Sequence edits to an antibody Fv directed at Aeropyrum Pcc1

The target was the transcription factor Pcc1 from Aeropyrum.

Target sequence: MSYRARLRLCLGTDSEAIYRSLEAEARQRGPSKGVVKLGMDDGCVVLHIRARDLAGLRAITNSFLLLIHASLAAISGSATRGEERGLKDKSPH

Starting Fv, numbered sequentially along each chain: VH: QVQLVQSGAEVKKPGASVKVSCKASGYDITDSYIHWVRQAPGQGLEYMGWIFVYDGFTNYAQKFQGRVTMTRDTSISTVYMEVRRLRSDDTAVYYCATSRNFKAVWGQGTLVTVSS VL: DIVMTQSPSSLSASVGDRVTITCRASQNVFKVLHWYQHEPGKAPKLLIYAASNLAGGVTSRFSGSGSGTDFTLTISTLQPEDFATYYCLQILSELPTFGGGTKVDIK

All structures and binding outcomes were computed predictions, and none was measured.

Trial 1 put proline in place of light-chain Val32, which rested against target Cys10. The edit was predicted to be affinity-neutral, and the starting design remained the incumbent. Proline kept the contact, suggesting that either small nonpolar residue sufficed, although heavy-chain Phe102 lost a backbone hydrogen bond to target Asp42.

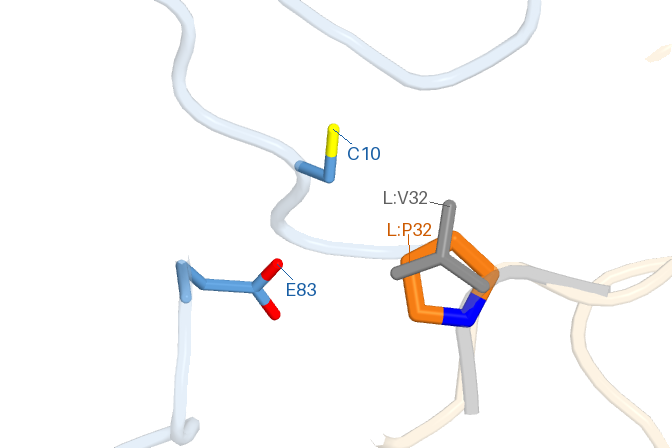
Proline (new, orange) in place of light-chain Val32 (old, gray), with target Cys10 and Glu83 in blue. The close-ups each come from a single predicted structure, whose polar contacts are dashed; some don't hold up in repeat predictions, and the text doesn't count them.

Trial 2 put leucines in place of heavy-chain Phe52 and Tyr54, which together covered target Lys37, Gly39 and His48, and valine in place of light-chain His34, which grazed target Asp42. Carrying these edits, the binder was expected to attach far less firmly. No reliable complex emerged, so contacts could not explain the loss.

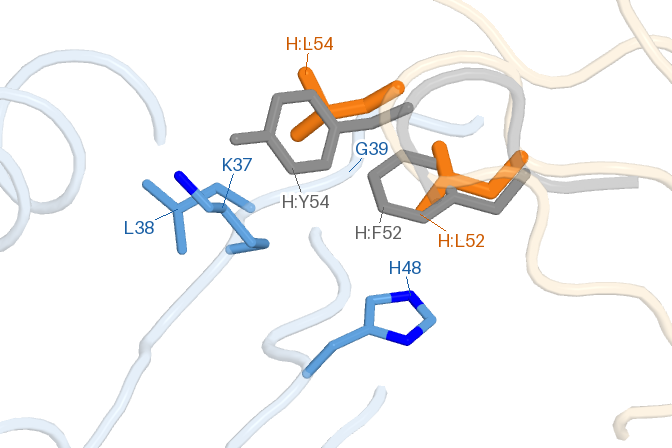
Leucines in place of heavy-chain Phe52 and Tyr54, overlaid on the earlier pose with target Lys37, Gly39 and His48.

Trial 3 put histidine in place of heavy-chain Phe52, leucine in place of heavy-chain Arg100 and phenylalanine in place of light-chain Tyr49. The arginine had paired with target Glu16 and touched Met40, while the framework tyrosine skimmed target Thr13. The edits yielded a much looser predicted binder. Its placement was too uncertain to identify a cause.

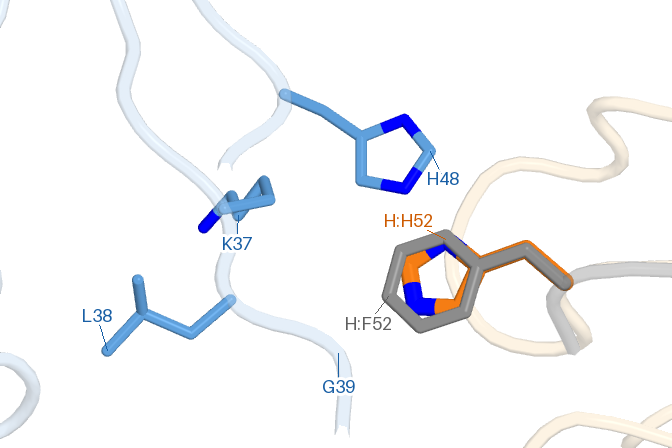
Histidine in place of heavy-chain Phe52, overlaid on the earlier pose with target Lys37, Gly39 and His48.

Trial 4 put arginine in place of light-chain Pro96, a CDR-L3 residue without consistent target contact. In the model, this rendered the binder stickier, and the variant became the incumbent. The arginine formed salt bridges with target Asp41 and Asp42, so the gain probably came from supplying positive charge to this acidic pair.

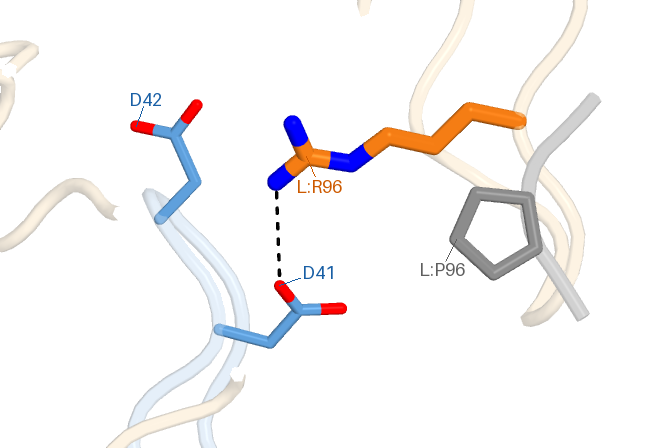
Arginine in place of light-chain Pro96, with target Asp41 and Asp42.

Trial 5 put alanine in place of heavy-chain Asp31 and phenylalanine in place of heavy-chain Tyr33. These CDR-H1 side chains had hydrogen-bonded to target Tyr19 and His48, respectively. The pair was predicted to reduce affinity. Both bonds vanished while the ring's packing and a backbone bond to target Met40 survived, suggesting that at least one polar group mattered.

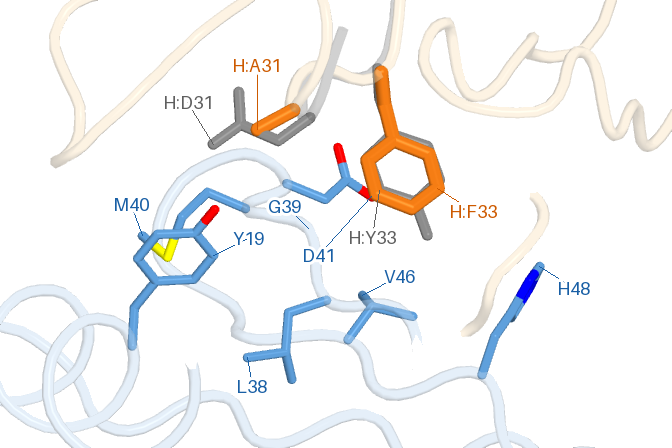
Alanine and phenylalanine in place of heavy-chain Asp31 and Tyr33, with target Tyr19, Met40 and His48.

Trial 6 put isoleucine in place of heavy-chain Phe57, glutamine in place of heavy-chain Arg100 and aspartate in place of light-chain Ile91. On the target, the first had contacted Arg6, the second Glu16, Tyr19 and Met40, and the third Arg8 and Asp42. The variant was expected to attach less firmly. The pose shifted, and both new heavy-chain residues made little contact. The aspartate paired with target Arg8 but lay near target Asp41, so repulsion may have compounded the lost contacts.

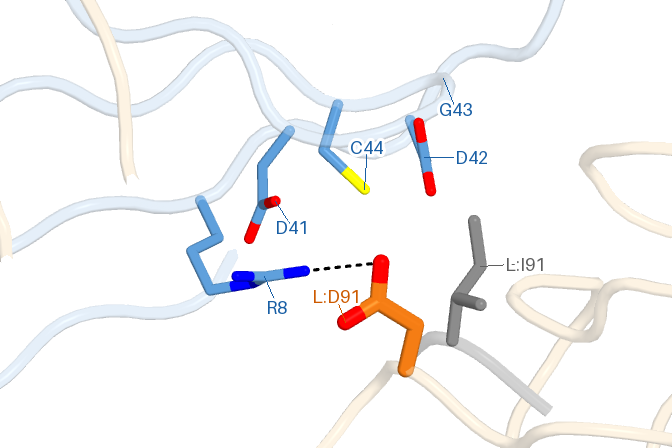
Aspartate in place of light-chain Ile91, with target Arg8, Asp41 and Asp42.

Trial 7 put isoleucine in place of heavy-chain Phe52, arginine in place of light-chain His34 and aspartate in place of light-chain Ser93. The phenylalanine had covered target Lys37, Gly39 and His48, the histidine had hydrogen-bonded to target Asp42, and the serine had brushed target Arg8. The edits yielded a looser predicted binder. Arginine formed a salt bridge with target Asp42, but isoleucine lay against target Arg6 and His48, and heavy-chain Tyr33 lost its hydrogen bond. Disturbed heavy-chain contacts may have outweighed the new bridge.

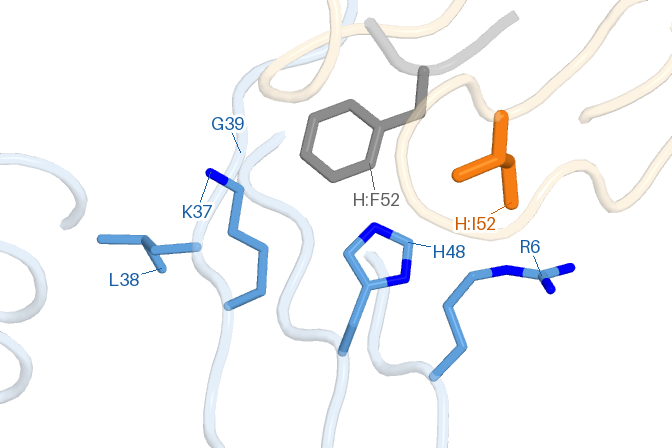
Isoleucine in place of heavy-chain Phe52, with target Arg6, Gly39 and His48.

Trial 8 put aspartate in place of light-chain Glu94, which paired with target Arg6, and glutamate in place of light-chain Arg96, which paired with target Asp41 and Asp42. This rendered the modelled binder less sticky. Aspartate preserved its salt bridge, whereas glutamate faced two like charges, making the charge reversal the likelier cause.

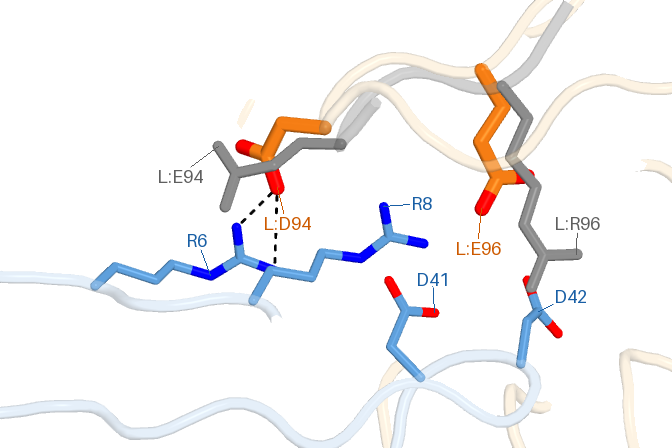
Aspartate and glutamate in place of light-chain Glu94 and Arg96, with target Arg6, Asp41 and Asp42.

Trial 9 put glutamine, tryptophan and glycine in place of heavy-chain Tyr54, Arg100 and Asn101, respectively. The tyrosine had touched target Lys37 and the asparagine target Glu16, while the arginine had engaged target Glu16, Tyr19 and Met40 close to Arg20. The combination was predicted to enhance affinity and became the incumbent. Glutamine hydrogen-bonded to the backbone of target Leu38, tryptophan lay against target Tyr19 and Met40, and heavy-chain Gly101 and Ser99 formed backbone-to-backbone bonds with target Asp42. Glycine's flexibility may have let CDR-H3 settle closer, although no edit was tested alone.

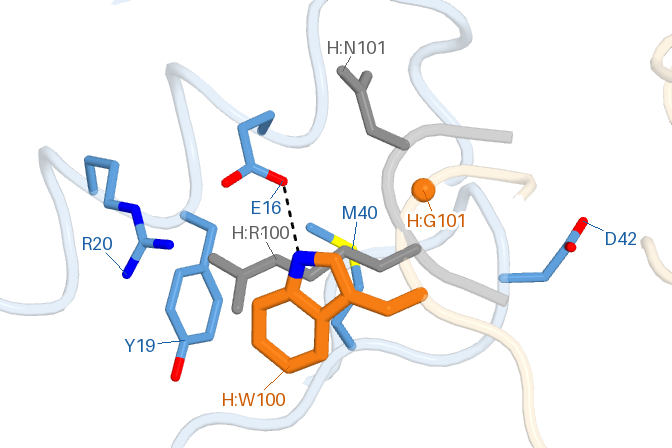
Tryptophan and glycine in place of heavy-chain Arg100 and Asn101, with target Glu16, Tyr19, Met40 and Asp42.

Trial 10 put phenylalanine in place of heavy-chain Trp100 and isoleucines in place of heavy-chain Phe102 and light-chain Leu92. On the target, the first had contacted Tyr19 and Met40, the second Gly12, Asp42 and Gly43, and the third Arg8. The edits yielded a far looser predicted binder. In a shifted pose, the new phenylalanine met target Asp42 and the heavy-chain isoleucine found no stable partner, while the light-chain backbone bond to target Arg8 persisted. The smaller CDR-H3 side chains probably fitted their sites poorly.

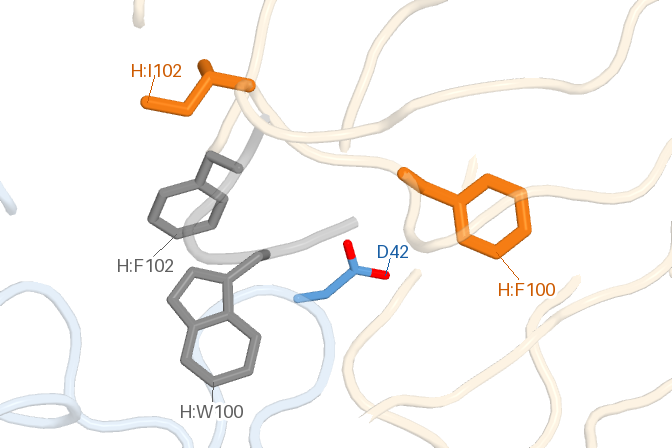
Phenylalanine and isoleucine in place of heavy-chain Trp100 and Phe102, with target Asp42.

Trial 11 put prolines in place of heavy-chain Phe52 and Phe57 and leucine in place of heavy-chain Phe102. The first two rings had covered target strand residues Leu38, Gly39, His48 and Arg6, and the third the target loops at Gly12 and Gly43. The variant was expected to attach far less firmly. No dependable pose was available to explain this, although proline could have distorted CDR-H2.

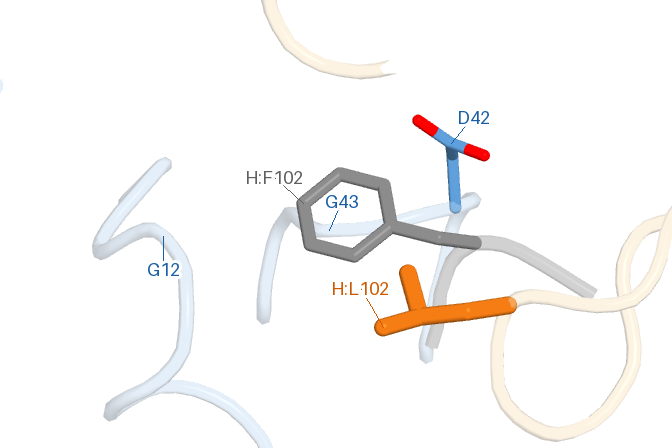
Leucine in place of heavy-chain Phe102, overlaid on the earlier pose with target Gly12, Asp42 and Gly43.

Trial 12 put threonine in place of heavy-chain Phe52, which lay across target Leu38, Gly39 and His48. This single edit rendered the modelled binder much less sticky. Threonine only grazed target His48, and heavy-chain Asp31 and Tyr33 lost contacts with target Met40. Because glycine lacks a side chain, the target surface there probably needed a larger residue to cover it.

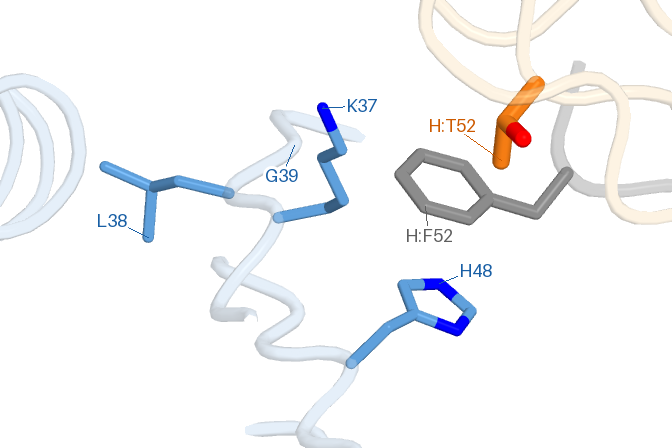
Threonine in place of heavy-chain Phe52, with target Leu38, Gly39 and His48.

Trial 13 put leucine in place of heavy-chain Phe52, over the same target patch. The edit was predicted to reduce affinity greatly. Leucine retained only the contact with target His48, and heavy-chain Tyr33 no longer lay against target Gly39. Hydrophobicity alone thus appeared insufficient without the ring's reach and flat face.

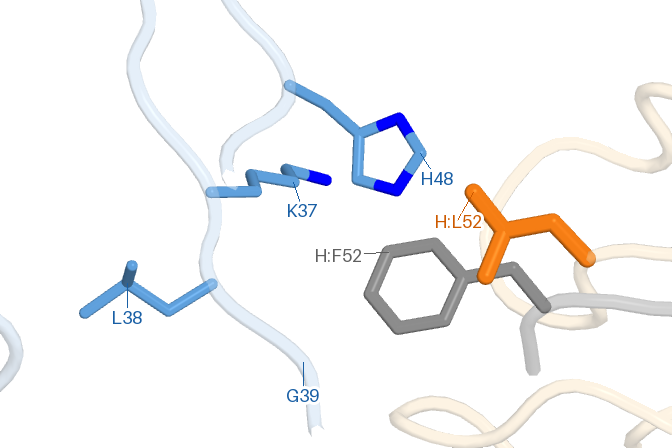
Leucine in place of heavy-chain Phe52, with target Leu38, Gly39 and His48.

Trial 14 put asparagine in place of heavy-chain Asp31, histidine in place of heavy-chain Phe52 and glutamate in place of light-chain Ser93. The aspartate had bonded to target Tyr19 and Met40 near Glu23, the ring had covered the target Gly39 patch, and the serine had skimmed target Arg8. The variant was expected to attach less firmly. Asparagine kept both hydrogen bonds and glutamate stayed peripheral, but histidine scarcely reached the patch, making its smaller, more polar ring a plausible cause.

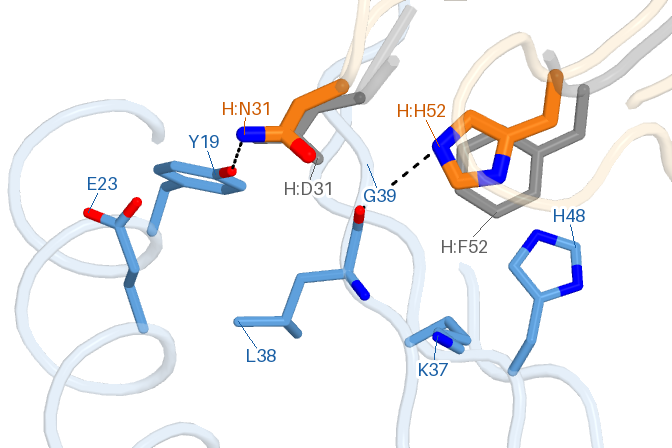
Asparagine and histidine in place of heavy-chain Asp31 and Phe52, with target Tyr19, Gly39 and His48.

Trial 15 put threonine in place of heavy-chain Tyr33, which spanned target Gly39, Met40, Asp41, Val46 and His48, and serine in place of light-chain Leu92, whose backbone bonded to target Arg8. The edits yielded a much looser predicted binder. Serine kept the backbone bond, but threonine reached only target Asp41, pointing to the missing tyrosine as the likelier cause.

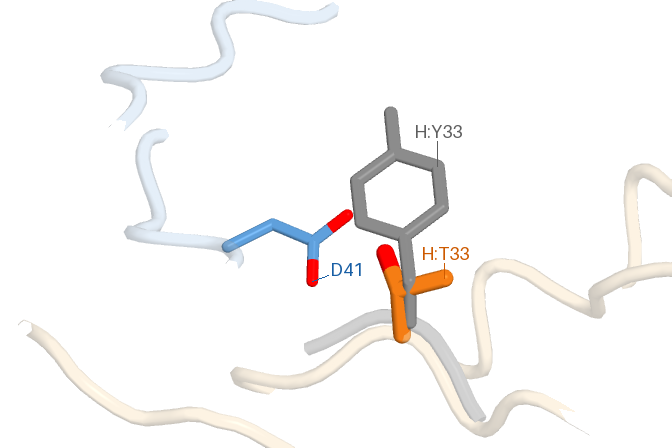
Threonine in place of heavy-chain Tyr33, with target Asp41.

Trial 16 put tyrosine in place of heavy-chain Asp31 and arginine in place of heavy-chain Ser99, which had hydrogen-bonded to target Tyr19 and Asp42, respectively. This rendered the modelled binder far less sticky. Tyrosine touched target Tyr19 without bonding to it, and arginine formed a salt bridge with target Asp42. Heavy-chain Tyr33 and Trp100 both lost some packing, suggesting that the added bulk displaced neighbouring residues.

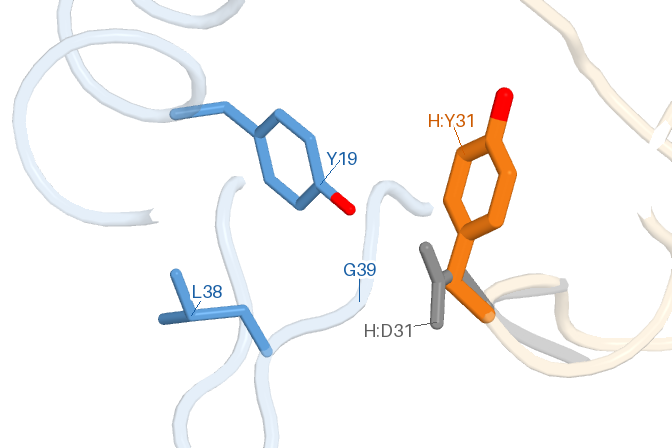
Tyrosine in place of heavy-chain Asp31, with target Tyr19, Leu38 and Gly39.

Trial 17 put asparagine in place of heavy-chain Asp55, glutamine in place of heavy-chain Trp100 and serine in place of light-chain Glu94. On the target, the first had touched Lys37, the second had covered Tyr19 and Met40, and the third had paired with Arg6. The combination was predicted to reduce affinity sharply. The complex could not be modelled reliably, leaving the cause unresolved.

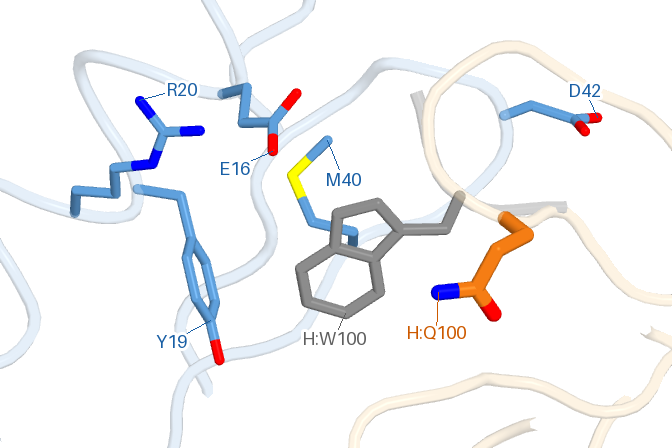
Glutamine in place of heavy-chain Trp100, with target Glu16, Tyr19 and Met40.

Trial 18 put arginines in place of heavy-chain Trp100, which lay against target Tyr19 and Met40, and light-chain Phe30, which had no consistent contact. The variant was expected to attach more firmly and became the incumbent. The heavy-chain arginine restored the salt bridge with target Glu16 while still touching Met40, and the light-chain arginine hydrogen-bonded to the backbone of target Cys10. Either polar contact could have contributed.

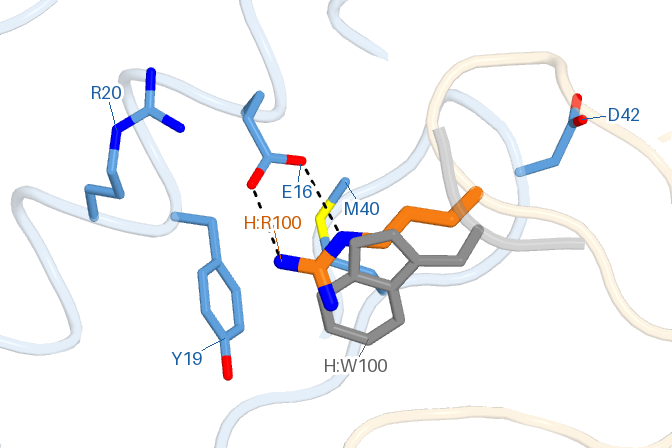
Arginine in place of heavy-chain Trp100, with target Glu16, Tyr19 and Met40.

This variant was the best overall, differing from the start by heavy-chain Gln54 and Gly101 and light-chain Arg30 and Arg96. It was predicted to bind far better than the starting design, with moderate confidence in the modelled interface.

Final Fv: VH: QVQLVQSGAEVKKPGASVKVSCKASGYDITDSYIHWVRQAPGQGLEYMGWIFVQDGFTNYAQKFQGRVTMTRDTSISTVYMEVRRLRSDDTAVYYCATSRGFKAVWGQGTLVTVSS VL: DIVMTQSPSSLSASVGDRVTITCRASQNVRKVLHWYQHEPGKAPKLLIYAASNLAGGVTSRFSGSGSGTDFTLTISTLQPEDFATYYCLQILSELRTFGGGTKVDIK

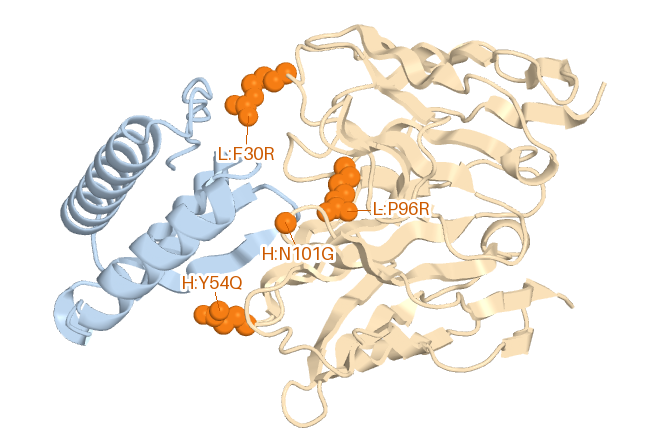
The final complex, with the target pale blue, the binder pale orange and side chains differing from the start as orange spheres.

The predictions favored aromatic cover of the target strands around Gly39 and His48. Heavy-chain Phe52 had the clearest support, since every variant replacing it fared worse, including two single edits. Combined edits also suggested keeping heavy-chain Tyr33 for its ring and hydroxyl, Phe102 against the target's glycine-containing loops, and the short hydrogen-bonding side chains of Asp31 and Ser99.

Around this core, the predictions favored complementary charges: light-chain Arg96 at the target's Asp41 and Asp42 pair (the only gain traced to one edit), light-chain Glu94 at target Arg6, and heavy-chain Arg100 at target Glu16, although tryptophan was also accommodated at that binder position. Hydrogen bonds to the target backbone from heavy-chain Gln54 and Gly101 and light-chain Arg30 accompanied further gains. The predictions disfavored variants that shrank the core aromatics, placed acids beside target Asp41 and Asp42, or enlarged heavy-chain positions 31 and 99 together, even when a new salt bridge formed.